# Recognition of YneA by a nanobody

The target, the cell division suppressor YneA from Bacillus pumilus: MRLKESIIFIGVFSFIVGIFLSLIAVTSHNDPNQYVKIEVQSGDTLWGLADQVNDSKSIDKNAFIDWVTQHNDLASTEIQPGDILVIPVKKEHPFVYQLATVQ

The starting nanobody: EVQLVESGGGLVQPGRSLTLSCAASGFISEYVILGWYRQAPGKQRELVALILDENTNYADSVKGRFTISRDNAKNSIYLQMNSLRPEDTALYYCAKIRLGGPGPSGQPPAYWGQGTQVTVSS

Predicted complex (target, then binder):
Amino acid sequence: MRLKESIIFIGVFSFIVGIFLSLIAVTSHNDPNQYVKIEVQSGDTLWGLADQVNDSKSIDKNAFIDWVTQHNDLASTEIQPGDILVIPVKKEHPFVYQLATVQ
Amino acid sequence: EVQLVESGGGLVQPGRSLTLSCAASGFISEYVILGWYRQAPGKQRELVALILDENTNYADSVKGRFTISRDNAKNSIYLQMNSLRPEDTALYYCAKIRLGGPGPSGQPPAYWGQGTQVTVSS
Repeated sequence: MRLKESIIFIGVFSFIVGIFLSLIAVTSHNDPNQYVKIEVQSGDTLWGLADQVNDSKSIDKNAFIDWVTQHNDLASTEIQPGDILVIPVKKEHPFVYQLATVQ
Repeated sequence: EVQLVESGGGLVQPGRSLTLSCAASGFISEYVILGWYRQAPGKQRELVALILDENTNYADSVKGRFTISRDNAKNSIYLQMNSLRPEDTALYYCAKIRLGGPGPSGQPPAYWGQGTQVTVSS
């Protein structure tokens, strides 16, 4: 195999491996299976979800909305009943906010 | 809208067990929060147990004694109540719980049925 052809093959292979590793990193970095999924009910808004979930602390409402919009590939902040949303609440602590919604 | 119907209440002696059932009139996704609430005479309605998918949560007063479970094939949830005490006497409600906060109309966060009475007495 001539040196020029080997360099071209190595370059193409490295580019393909780089794309593959980037795809793995992107899909693994924000695995939605770590987080709670909820079904949108009639009258729900992203702002309302932010209010209910963010009581545990530290994430402002805009950051919550940006996270949800990004991780659910939403085109806008409008959500429809029946949509399944991944939210930034870990599965091991899904109910930290549930008591605040009933009182 | 899907209807929820509670059953299985009754009069039992302290220390005994009772299972409550809640049947839905149609399909409810595992991503909908379902729960049991109770209201004792003269008290406000209080949360007893919640289930979302496989995750459960309980009021401190019932932890270790009550177990919520879900049967998706029957569109039903259950509340297994063990080691019943007189203070567990209440009207028990099944509910579908919203987590998204109120709309402008103030629509109720949960849908309630008539409830099923549990009375724990000697």

The site had three parts. A strand surface around target E39 met the binder's CDR1, while the loop and helix from target Q41 to Q52 met CDR3. The target's largely hydrophobic C-terminal segment lay against CDR2 and the framework.

All structures and binding effects described here were computed, not measured, and may be mistaken. Each design carried one mutation and was compared with its parent, the best design up to that point.

## CDR3 at its base and along the loop

The first mutation, A110V, enlarged a CDR3 alanine that had no stable contact with the target. It rendered the binder more potent in predicted binding, and this design became the parent. The valine made no lasting contact either, but the binder shifted and its I33 came to rest against target V96. Any benefit was probably indirect, perhaps through the way the branched side chain positioned the loop.

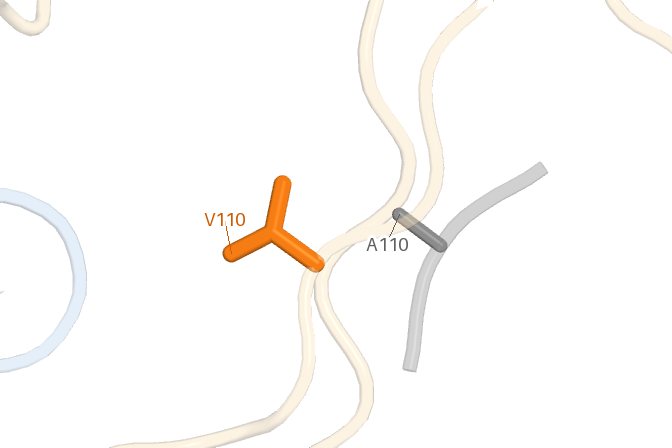
The binder's A110V mutation, with the old side chain in gray and the new in orange; target residues, blue in other close-ups, are too distant to appear. In every panel, a dashed line is a polar contact in that particular model; the description keeps to bonds found in a majority of the models.

G101R placed a long, positive side chain on a binder glycine whose backbone hydrogen-bonded to target D44. Under this mutation, the predicted affinity moved downward. The arginine lay against target G48 and formed a salt bridge with target D51, but the bond to D44 was gone, as was the backbone pairing of binder G100 with target T45. The salt bridge may not have repaid the loss of a loop shape that glycine allowed.

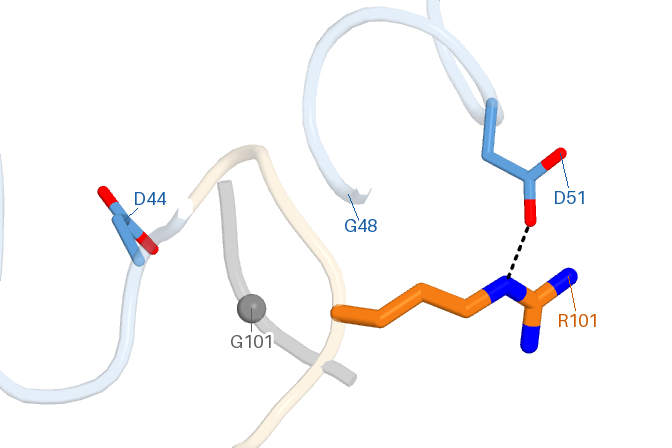
The binder's G101R mutation beside target D44, G48 and D51.

## CDR1 and the target strands

Y31D replaced a binder tyrosine that rested on target K37, I38, E39 and I84 and paired with the backbone of E39. With aspartate there, the binder was expected to bind much less tightly. No reliable bound arrangement emerged, so new contacts could not be assigned. A short carboxylate presumably could not cover the surface that the ring had, and it may also have been repelled by target E39.

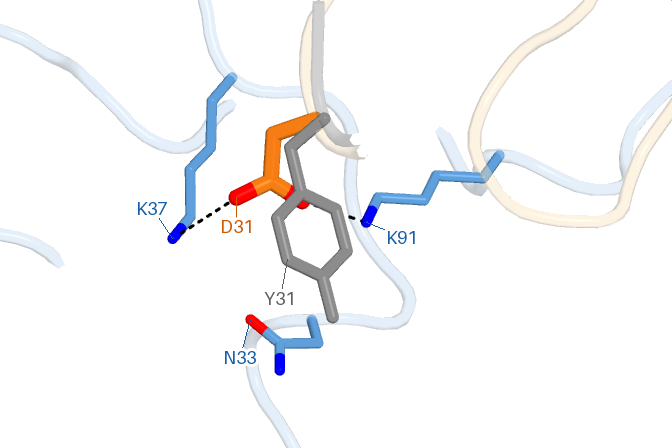
Y31D with target N33, K37 and K91, the parent superimposed on the new pose.

Y31Q exchanged the same tyrosine on the strand surface for a neutral, polar residue. The prediction amounted to a large loss for binding. Again the binder could not be placed with confidence. Since glutamine carries no charge, repulsion alone could not explain both results, and loss of the broad aromatic face was the likelier common cause.

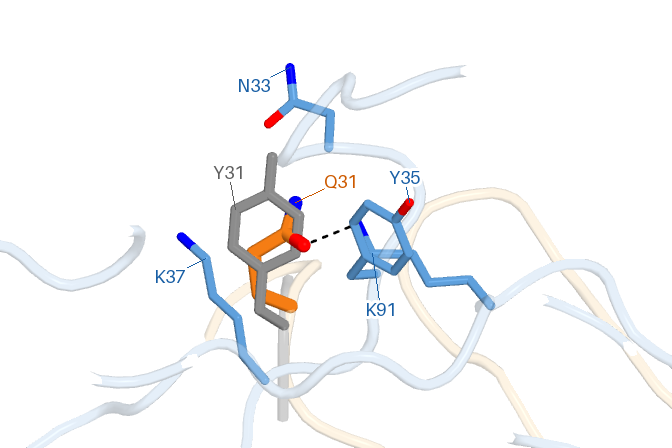
Y31Q with target N33, Y35, K37 and K91, the parent superimposed on the new pose.

## Contacts around target Q52, E39 and D44

P108D put an acid in place of a CDR3 proline that nestled against target Q52 and L99. After this mutation, the modelled binder probably bound more loosely, though the result was uncertain. The aspartate found no steady partner. The binder shifted, gaining framework contacts with target T101 to Q103 but losing others, including that of its I33 with target V96. Proline may have supplied both a nonpolar surface and a useful restraint on the loop.

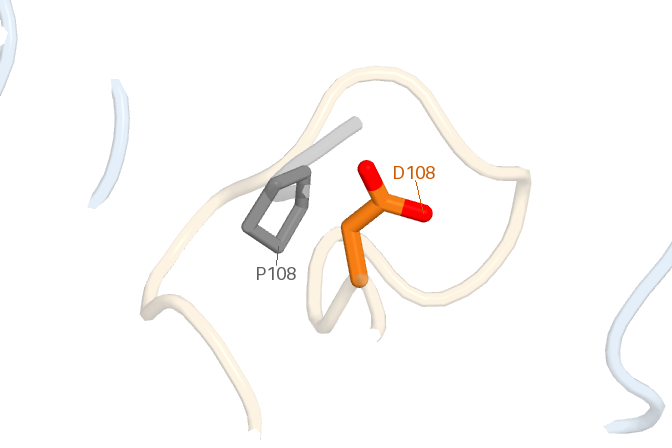
P108D, with the parent overlaid on the new pose and no target residue near enough to draw.

In CDR1, V32H altered a valine that leaned on target E39. The mutation was predicted to render the binder far less potent. The histidine hydrogen-bonded to target E39 and Q41, and CDR2 gained contacts, but binder S29 lost its bond to target E39 and binder G100 its backbone pairing with target T45. The larger, polar ring seemed to make its bonds at the expense of the surrounding fit.

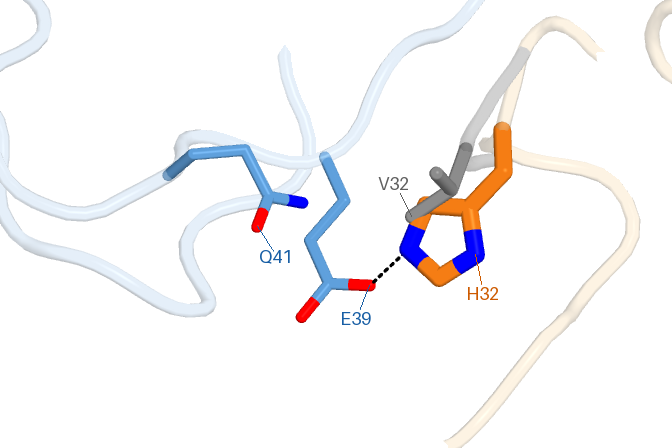
The binder's V32H mutation beside target E39 and Q41.

G100S added a small side chain to the CDR3 glycine that paired with the backbone of target T45. Under G100S, the computed affinity fell. The serine touched and hydrogen-bonded to target D44, and the bond to T45 disappeared. As at binder position 101, glycine probably permitted a close backbone approach that a side chain disturbed.

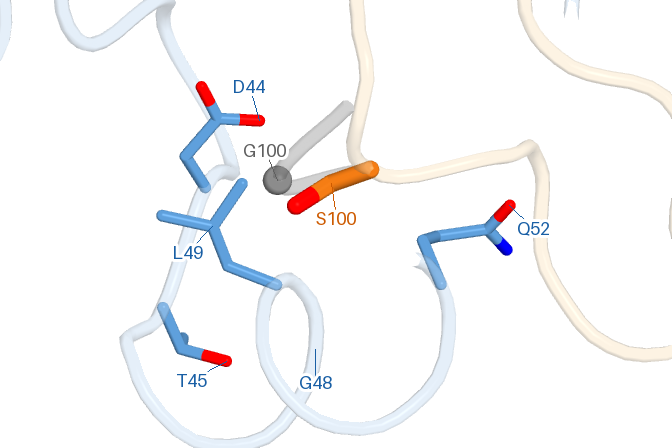
The binder's G100S mutation among target D44, T45, G48, L49 and Q52.

Q107D changed a CDR3 glutamine that touched target Q103 and bonded through its backbone to target Q52. With this mutation, the binder was expected to bind less tightly, although with some doubt. The aspartate still touched Q103, as its neighbors P108 and V110 now did, but the bond to Q52 was lost and binder L99 left target I38. The shorter, charged side chain may have reseated the loop.

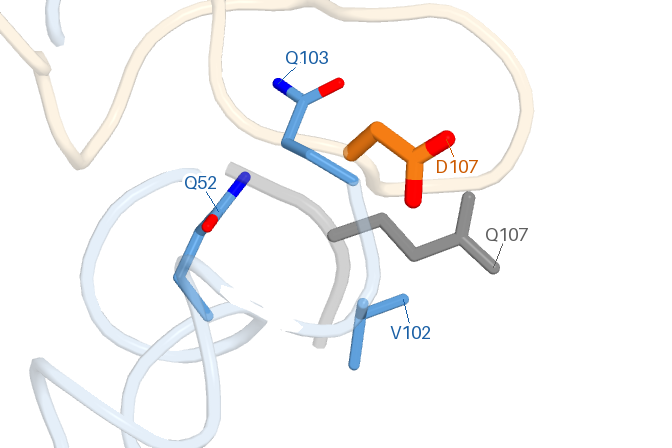
The binder's Q107D mutation with target Q52, V102 and Q103.

P104S replaced a CDR3 proline whose backbone also bonded to target Q52. For predicted binding this was a non-event, and the parent was retained. Serine kept the backbone bond and added a side-chain bond to Q52, while binder L99 lost touch with target I38 and L49. Polar gains here and elsewhere may have roughly offset the lost nonpolar contact.

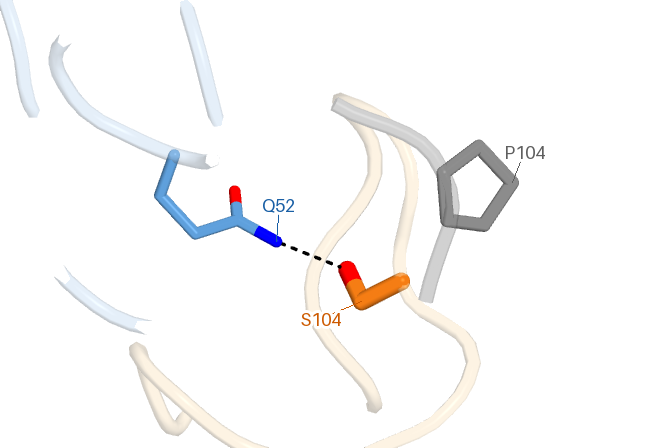
The binder's P104S mutation beside target Q52.

P109Y introduced an aromatic ring at a CDR3 proline that had no persistent target contact. After this mutation, the binder was predicted to bind more tightly, and the design, now carrying A110V and P109Y, became the parent. The tyrosine hydrogen-bonded to target Q52 and lay against both Q52 and Q103, and binder V110 also reached Q103. The ring apparently filled unused space without displacing an existing interaction.

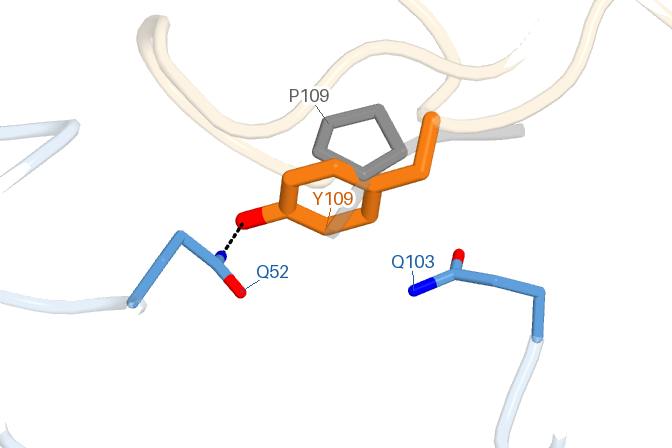
The binder's P109Y mutation with target Q52 and Q103.

Back in CDR1, S29R substituted arginine for a serine that hydrogen-bonded to target E39. It rendered the modelled binder less potent. Despite its complementary charge, the arginine held no steady contact. Binder E30 gained a salt bridge to target K37, but binder Y31 lost its backbone pairing with target E39, bonding through its side chain instead, and binder V32 drew away from E39. The small serine probably helped to keep CDR1 aligned with the strand.

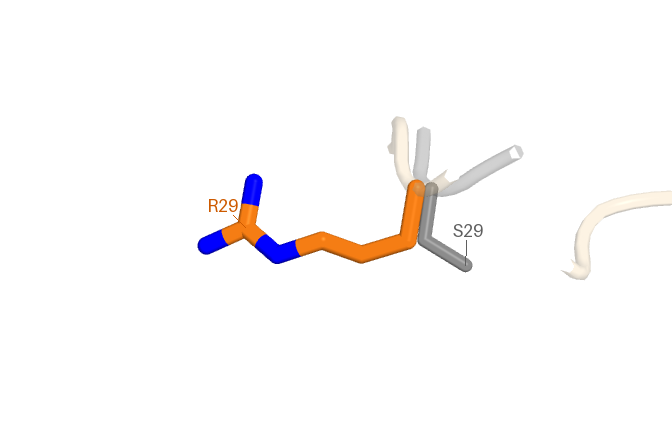
S29R, with the parent overlaid on the new pose and no target residue near enough to draw.

## The target's C-terminal segment

V110Y enlarged the CDR3 valine that by now touched target Q103. Under this mutation, the predicted affinity moved upward, and the design became the parent. The tyrosine lay against target A100 and V102 and hydrogen-bonded to the backbone of A100 and T101. Binder Y37 also gained contact with target V102, and binder K96 a bond to target Q41. Tyrosine plausibly suited this stretch because its ring could cover small nonpolar side chains while its hydroxyl reached the main chain.

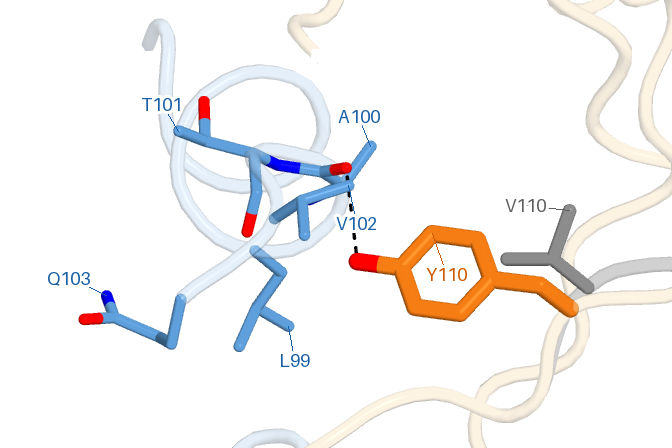
The binder's V110Y mutation alongside target L99 through Q103.

In CDR2, Y58L replaced a tyrosine that only grazed target Y97. With leucine there, the binder was expected to bind about as tightly, and the parent was kept. Leucine's contact with Y97 was equally marginal. CDR3 gained backbone bonds to target Q52 while binder K96 lost its bond to target Q41, changes that may have balanced out.

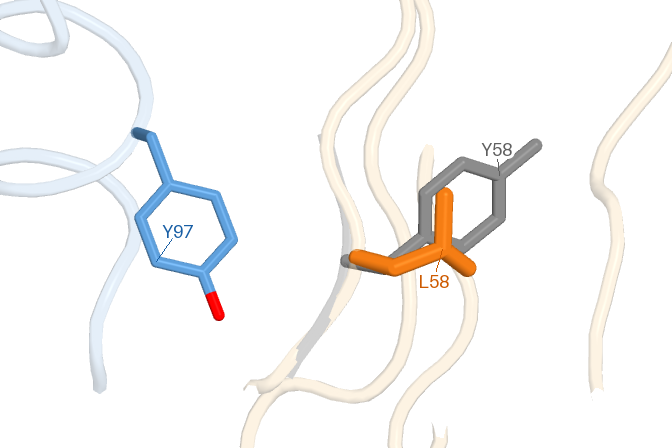
The binder's Y58L mutation near target Y97.

Y58I exchanged the same tyrosine, at the fringe of target Y97, for a β-branched residue. The computed effect on binding was negligible, and the mutation was not carried forward. Isoleucine also merely brushed Y97, and binder A59 lost its backbone bond to that residue while binder L52 gained contact with target I38. Both substitutions suggested that this side chain contributed little to the interface.

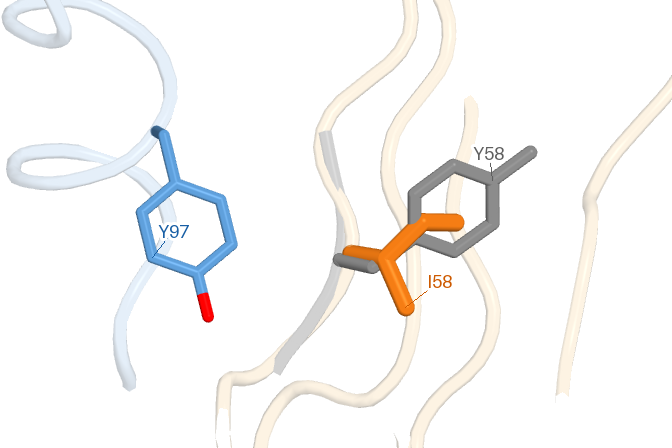
The binder's Y58I mutation near target Y97.

## The assembled interface

The best design overall carried P109Y and A110Y, the latter reached by way of valine: EVQLVESGGGLVQPGRSLTLSCAASGFISEYVILGWYRQAPGKQRELVALILDENTNYADSVKGRFTISRDNAKNSIYLQMNSLRPEDTALYYCAKIRLGGPGPSGQPYYYWGQGTQVTVSS

It was predicted to bind far better than the starting nanobody, and its interface was modelled with moderate confidence. Binder Y110 held the target's C-terminal segment, whereas the earlier contacts of Y109 were no longer among the steady ones, which left its final role uncertain.

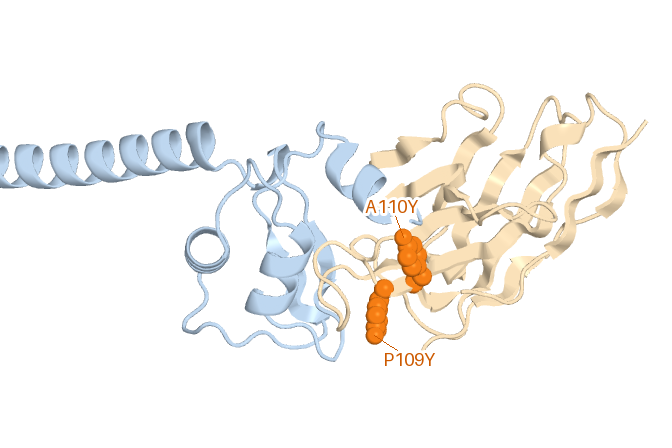
The final complex, with the target in pale blue, the binder in pale orange and the side chains that differ from the start as orange spheres.

On the target's strand surface, the predictions favored an aromatic residue at binder position 31, flanked by the compact S29 and V32. By the target loop, they favored glycine at binder positions 100 and 101, next to the unmutated K96 and R98, which engaged target Q41 and D44. The target's C-terminal segment took nonpolar contacts from binder I33, Y37, L47, L50, L52 and P108. Around that segment and target Q52, the predictions favored tyrosines at binder positions 109 and 110, combining a broad ring with a hydrogen-bonding group.

Binder positions 58 and 104 tolerated the substitutions tried. The predictions disfavored removing the ring at 31, larger polar residues at 29 or 32, side chains on the glycines at 100 and 101, and probably aspartate at 107 or 108. New hydrogen bonds and salt bridges brought no predicted gain when established backbone bonds were lost in exchange.